# Reviewing a minibinder against kinesin light chain

The binder covers a mostly helical surface of kinesin light chain from Rotaria magnacalcarata, where a tyrosine and several aliphatic side chains lie among charged residues. The starting design, an 88-residue minibinder, meets this surface with its third and fourth helices. Every structure and binding effect described here is computed, not measured.

Target sequence: MLNKCLETQKRSLPDDHPSLVATYSHITLGLSKLHRYSEAFDIGMKALDIATKQLGDEHEQTCYLRAMLKLIADQMELH

Starting binder sequence: SRRERVIAFLKLIVLILKAVGDDPELLEEIEELLEELEENEDELEKVAERFRKIGAKNMDKIFDKTPKSKKMEFLEGYSVVLSIRSSQ

A model of the two together, with the target as the first chain:
Amino acid sequence: MLNKCLETQKRSLPDDHPSLVATYSHITLGLSKLHRYSEAFDIGMKALDIATKQLGDEHEQTCYLRAMLKLIADQMELH
Amino acid sequence: SRRERVIAFLKLIVLILKAVGDDPELLEEIEELLEELEENEDELEKVAERFRKIGAKNMDKIFDKTPKSKKMEFLEGYSVVLSIRSSQ
């Protein structure tokens, strides 16, 4: 039931909506904590693209995503 | 609590800025936020708002100077601040 409700809500939002940036950022962080760095990088880069275009390069969410992607990239290199 | 997590995050930033020592004005700004939050239990949203303005300009620099062993802790603390929105 909850999973279907979440999927329905995702379908209701435009794929470039700013609220998706926060959601994708949270998922990116969670995957990074689980050491799932390739998946985290893919989602984080999508979030960064949306944030850059919709919020701007200097927006707090955009800055956060860049920092997080730097960590993810460093971890992928070490592994 | 979120307040305690934000206090811990600001303390981490103070430690990093003191260790690096190259931006005393930023250190003063962060110390002011920490003092405000420690002295006033009802100011979490106001401190978070003020920090987000500082963070948009400075957090890449602070993150780069954060020790590798602490970078995830930094991101977790920053995430808490970003999740705190102005009251209704």
């Amino acid at each position: 039931m909850l999973n279907k409700c979440l999927e329905t809500q995702k379908r209701s939002l435009p794929d470039d909506h700013p609220s998706l940036v926060a959601t994708y950022s949270h998922i990116t962080l969670g995957l990074s904590k689980l050491h799932r760095y390739s998946e985290a990088f893919d989602i984080g880069m999508k979030a960064l693209d949306i944030a850059t275009k919709q919020l701007g390069d200097e927006h707090e969410q955009t800055c956060y995503l860049r920092a997080m992607l730097k960590l993810i990239a460093d971890q992928m290199e070490l592994h | 609590s979120r307040r305690e997590r934000v206090i811990a995050f600001l303390k981490l930033i103070v430690l990093i800025l003191k260790a690096v020592g190259d931006d005393p004005e930023l250190l003063e700004e962060i110390e002011e936020l920490l003092e405000e939050l420690e002295e006033n239990e009802d100011e979490l949203e106001k401190v978070a708002e003020r920090f987000r303005k500082i963070g948009a300009k400075n957090m890449d620099k602070i993150f780069d100077k954060t020790p590798k062993s602490k970078k995830m802790e930094f991101l977790e603390g920053y995430s808490v601040v970003l999740s705190i929105r102005s009251s209704q």

## Round 1: Y78F

Binder Y78, in helix 4, rests against target Y64. The Y78F mutation is predicted to boost affinity for the target. F78 keeps the same contact, so the gain may come from shedding a hydroxyl that is costly to bury without a hydrogen-bond partner. This design becomes the running best.

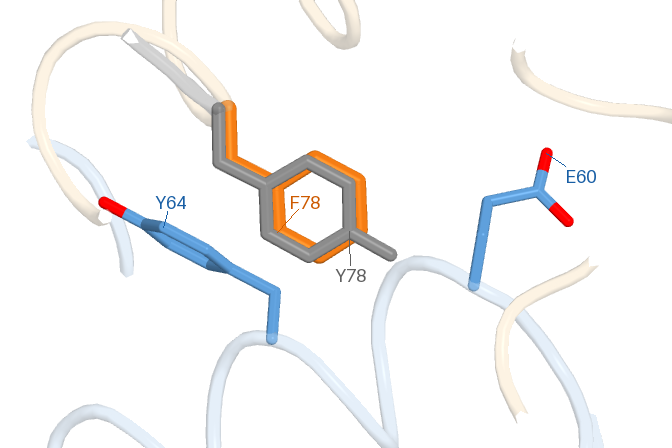
Y78F beside target E60 and Y64, with the old side chain in gray, the new one in orange and target residues in blue. These views use one predicted model apiece and draw its polar contacts as dashes; a bond that most other predictions lack is treated as absent in the text.

## Round 2: V20A and K70Q

Neither binder V20, in helix 1, nor binder K70, in a loop, makes steady contact with the target. With V20A and K70Q, predicted affinity rises. The new side chains also stay off the target, but binder A56 moves from target E60 to E58, binder L82 picks up target Q61, and binder M72 leaves target S32. The effect is probably indirect and cannot be assigned to either mutation. Both are carried forward.

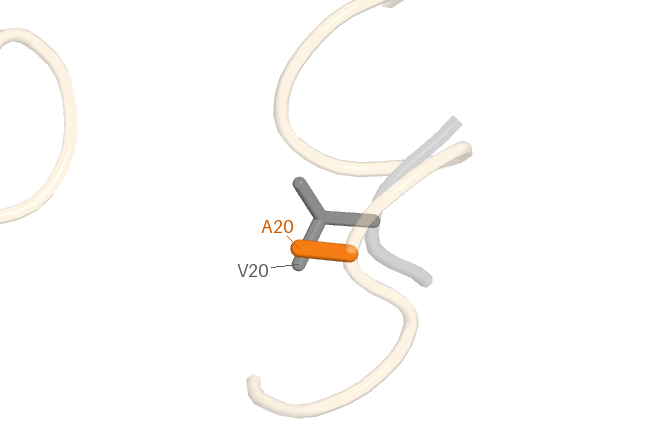
V20A, with no target residue near enough to be drawn.

## Round 3: R52E and F63I

In binder helix 3, R52 forms a salt bridge with target E60, and F63 lies against target A67 and K70. There is reason to expect that R52E and F63I together make binding much weaker. E52 still touches target E60 but now matches its charge, while I63 only grazes target A67. The binder's salt bridges to target R66 and K70 also disappear. Charge repulsion and thinner packing could both contribute.

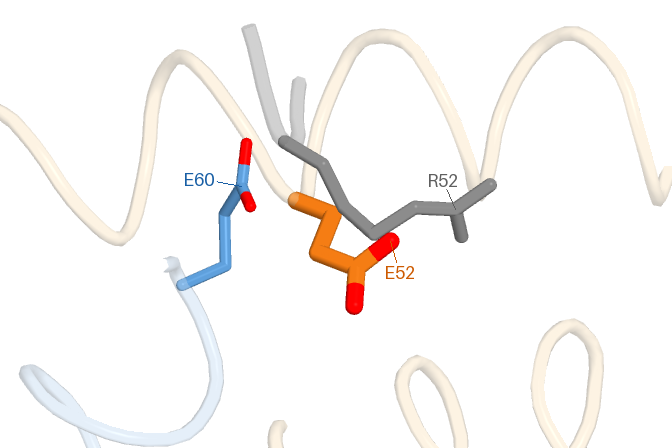
R52E beside target E60.

## Round 4: A56V, D64R, M72R and L82M

Binder A56 touches target E58 and C63, and binder D64 pairs with target K70. Binder M72 meets target L29, K33 and L71, while binder L82 meets target E60, Q61 and Y64. The mutations A56V, D64R, M72R and L82M severely compromise predicted affinity. No reliable pose emerges, so the new contacts are unknown. Both arginines would bring positive charge toward target lysines, a plausible but untested cause.

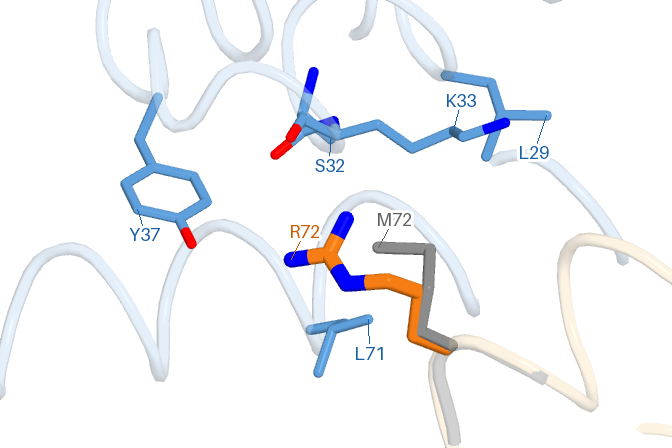
M72R, with the variant laid onto the earlier design's pose, beside target L29, S32, K33, Y37 and L71.

## Round 5: K68R and F78Y

Binder K68, in a loop, brushes target L78, and binder F78 sits against target Y64. When the binder takes K68R and F78Y, its modelled affinity falls steeply. R68 only skims target D74, Q75 and L78. Y78 still meets target Y64, but binder S79 loses that ring, and binder A56 trades target E58 and C63 for E60. The restored hydroxyl is a likely contributor, given round 1, though the arginine may add to the loss.

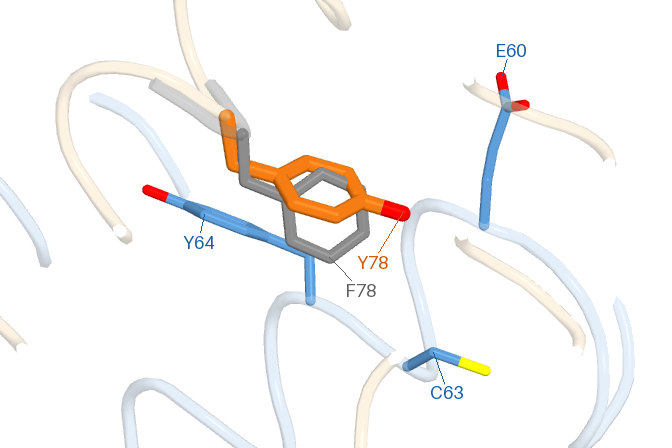
F78Y beside target E60, C63 and Y64.

## Round 6: A56G

The methyl group of binder A56, in helix 3, fits against target E58 and C63. A56G is expected to make binding weaker. G56 hardly reaches either residue, and binder M59 loses target C63 too. Glycine probably leaves a small gap, and it also tends to destabilize helices.

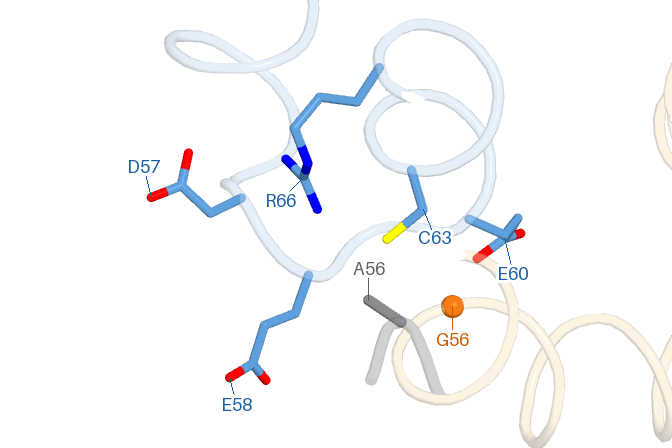
A56G beside target D57, E58, E60, C63 and R66.

## Round 7: F78Y

Binder F78, the aromatic neighbor of target Y64, now changes alone. The F78Y mutation compromises predicted affinity. Y78 keeps the contact and binder L75 gains a backbone hydrogen bond to target Y64, but binder A56 and L82 lose target E58 and Q61, respectively. This mirrors round 1 and supports a preference for a wholly nonpolar ring.

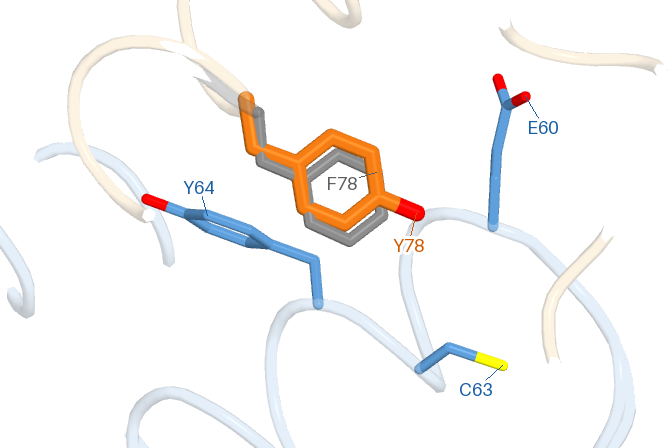
F78Y beside target E60, C63 and Y64.

## Round 8: A56I, D60Y, M72F and S79I

Binder A56 contacts target E58 and C63, and binder D60 forms a salt bridge with target R66. Binder M72 lies against target L29, K33 and L71, and binder S79 against target Y64. With A56I, D60Y, M72F and S79I, computed affinity drops sharply. The complex has no dependable pose. Added bulk at four contact positions may crowd the interface, and D60Y also removes a charge partner.

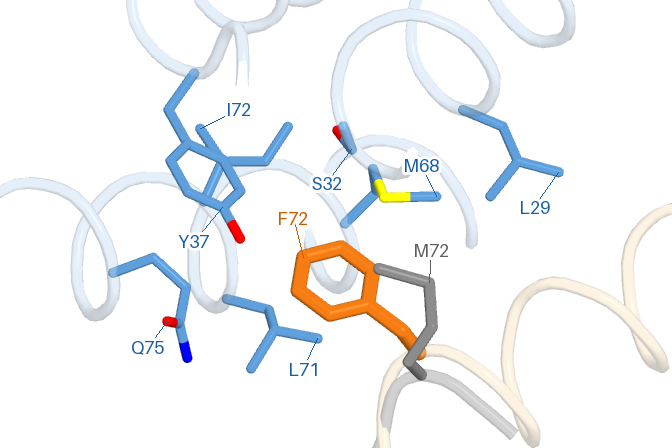
M72F beside target L29, S32, Y37, M68, L71, I72 and Q75.

## Round 9: R52Q, A56Y, F63G and L75V

Binder R52 pairs with target E60, binder A56 touches target E58 and C63, and binder F63 covers target A67 and K70. Binder L75 nestles among target Y64, A67, M68 and L71. There is reason to expect that R52Q, A56Y, F63G and L75V make binding far weaker. The variant cannot be placed with confidence. It gives up a charge, shrinks two hydrophobic side chains and puts a ring where a methyl sat, any of which could be responsible.

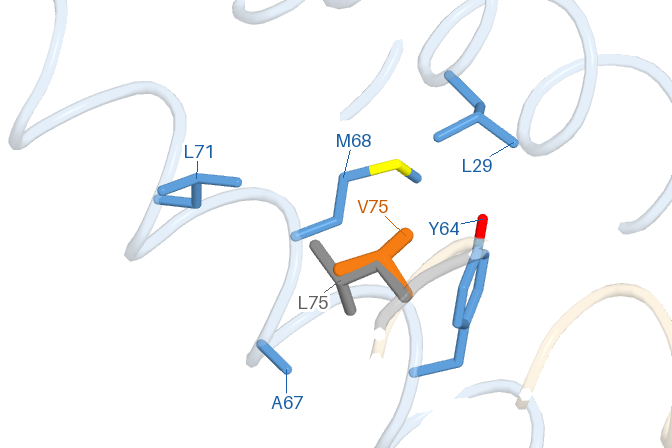
L75V, with the variant laid onto the earlier design's pose, beside target L29, Y64, A67, M68 and L71.

## Round 10: M59L, D60I, E76L and F78M

Binder M59 touches target E60 and C63, and binder F78 touches target Y64. Binder D60 and E76 form salt bridges with target R66 and K33, respectively. The M59L, D60I, E76L and F78M mutations heavily compromise predicted affinity. No trustworthy pose remains. Replacing two acids with hydrocarbon may strand the target's positive charges, although the other two changes cannot be cleared.

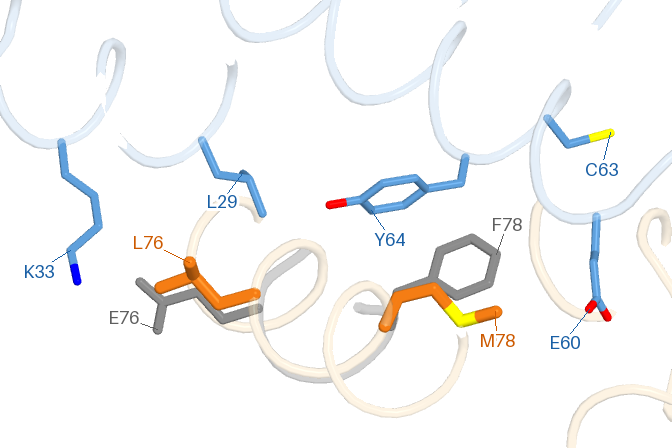
F78M and E76L beside target L29, K33, E60, C63 and Y64.

## Round 11: I7V and F78Y

Binder I7, in helix 1, has no steady target contact, while binder F78 leans on target Y64. Through I7V and F78Y, modelled affinity falls. V7 stays off the target and Y78 keeps its partner, with the surrounding contacts shifting as in round 5. Since F78Y alone also loses ground, the tyrosine is the likelier cause.

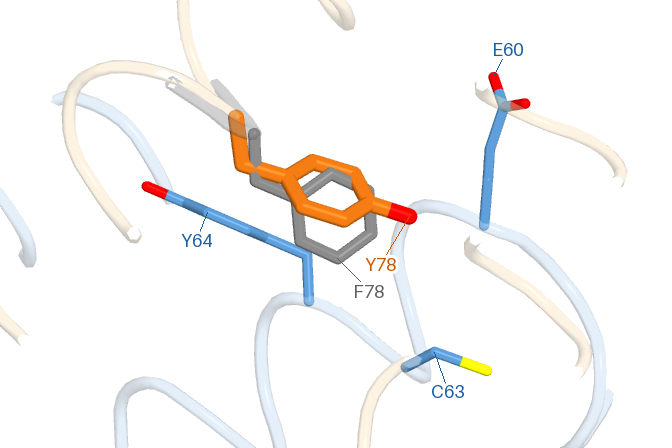
F78Y beside target E60, C63 and Y64.

## Round 12: M59F

Binder M59, in helix 3, lies against target E60 and C63. M59F is expected to make binding much weaker. This single mutation is enough to leave the pose uncertain. A rigid ring probably cannot fit the space that flexible methionine occupies.

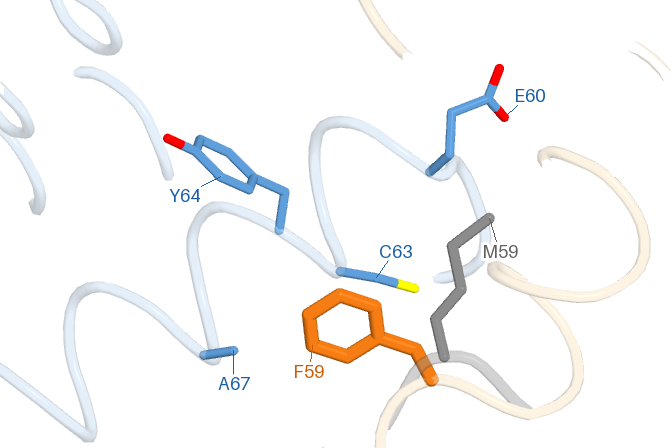
M59F beside target E60, C63, Y64 and A67.

## Round 13: R52K, A56M, K71R and M72S

Binder R52 pairs with target E60, and binder A56 meets target E58 and C63. Binder K71 and M72 both touch target L71, with M72 also reaching target L29 and K33. The R52K, A56M, K71R and M72S mutations greatly reduce predicted affinity.

K52 touches target E60 without a salt bridge, M56 contacts target E60 and C63, and S72 scarcely reaches target L71. R71 gains a salt bridge to target D74, but binder E76 loses its own to target K33. The new pair apparently cannot offset the lost packing and charge interactions.

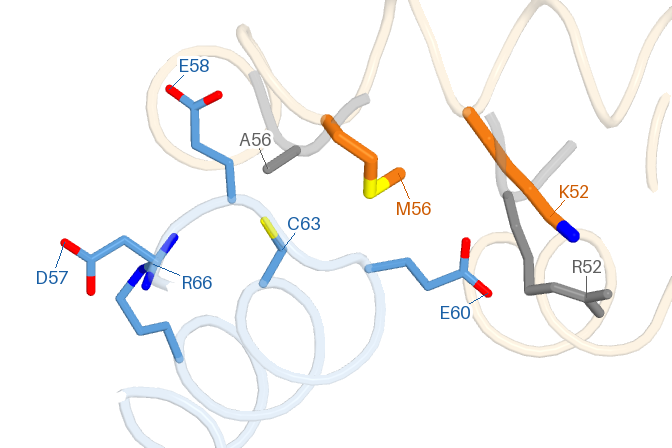
A56M and R52K beside target D57, E58, E60, C63 and R66.

## Round 14: I7V

Binder I7, which lies away from the interface, now changes alone. With I7V, computed affinity holds about steady. V7 makes no steady target contact either, and binder M72 regains target S32. This supports attributing the loss in round 11 to F78Y. The running best still dates from round 2.

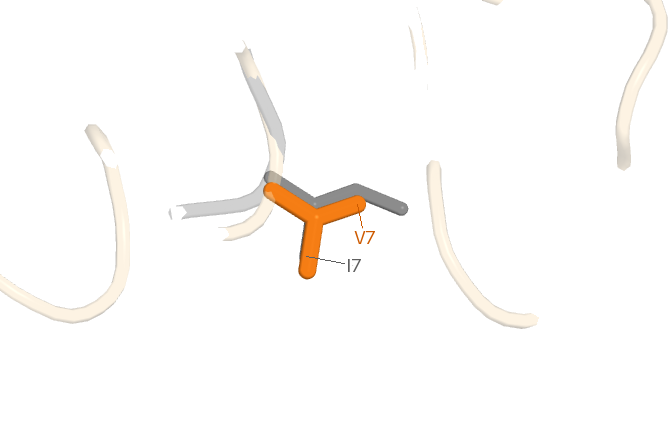
I7V, with no target residue near enough to be drawn.

## Round 15: L75P and L82F

In binder helix 4, L75 contacts target Y64, A67, M68 and L71, and L82 contacts target E60, Q61 and Y64. There is reason to expect that L75P and L82F make binding far weaker. No convincing pose is found. Proline probably distorts the helix while removing a central hydrophobic contact, though the bulkier F82 may also interfere.

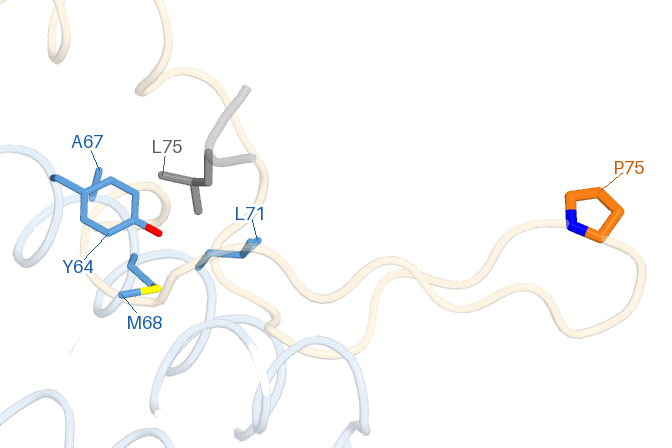
L75P, with the variant laid onto the earlier design's pose, beside target Y64, A67, M68 and L71.

## Round 16: R3Y, K11R, K65A and K68A

Binder R3 and K11, in helix 1, and K65, in helix 3, have no steady target contact, while binder K68 brushes target L78. The R3Y, K11R, K65A and K68A mutations boost predicted affinity. None of the new side chains contacts the target steadily. Binder M59 gains target Y64 and A67, and binder D60 loses target R66. The same M59 contacts appear in poorer variants, so they do not explain the gain. Reduced positive charge might help, but no mutation is isolated. All four are kept.

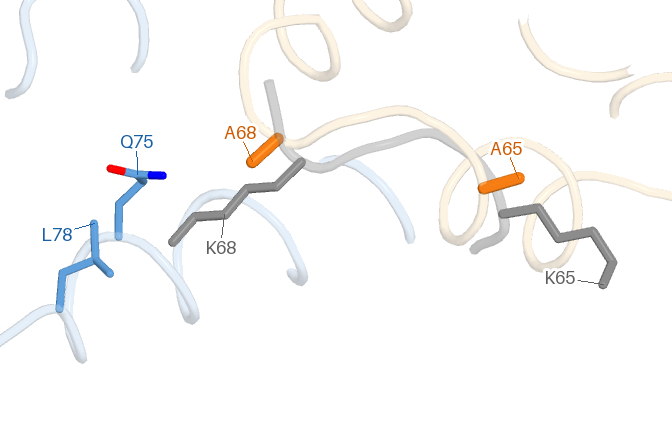
K68A and K65A beside target Q75 and L78.

## The resulting design

The round 16 design is the best overall, with a confidently modelled interface and far better predicted binding than the start. It carries R3Y, K11R, V20A, K65A, K68A, K70Q and Y78F, of which only the last contacts the target steadily.

Final binder sequence: SRYERVIAFLRLIVLILKAAGDDPELLEEIEELLEELEENEDELEKVAERFRKIGAKNMDKIFDATPASQKMEFLEGFSVVLSIRSSQ

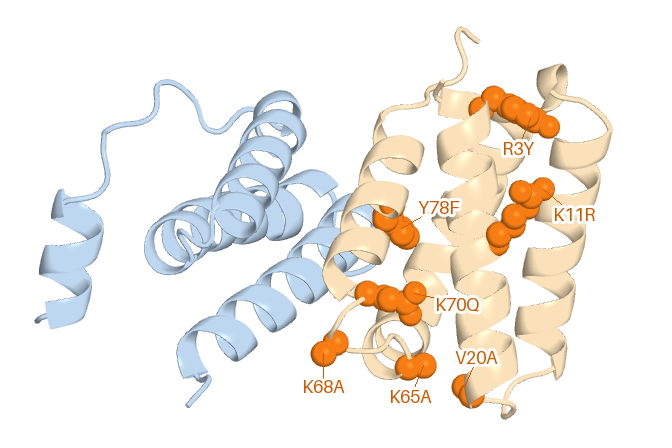
The final complex, with the target in pale blue, the binder in pale orange and side chains that differ from the start as orange spheres.

## What this target wants

The predictions favor nonpolar side chains over target Y64, A67, M68 and L71. Binder L75 touches all four, supported by M59, F63, M72, F78 and L82. Around this core, they favor complementary charges: binder R52 with target E60, binder E76 with target K33, and binder D60 with target K70 or, in earlier designs, R66.

Single mutations give the firmest guidance, favoring phenylalanine over tyrosine at binder position 78, alanine over glycine at 56, and methionine over phenylalanine at 59. Combined mutations argue more tentatively against removing salt bridges, shrinking the core side chains, adding bulk at binder position 56 or placing proline in helix 4. Every round that changes several interface side chains together fares far worse in the predictions, whereas changes outside the interface can help.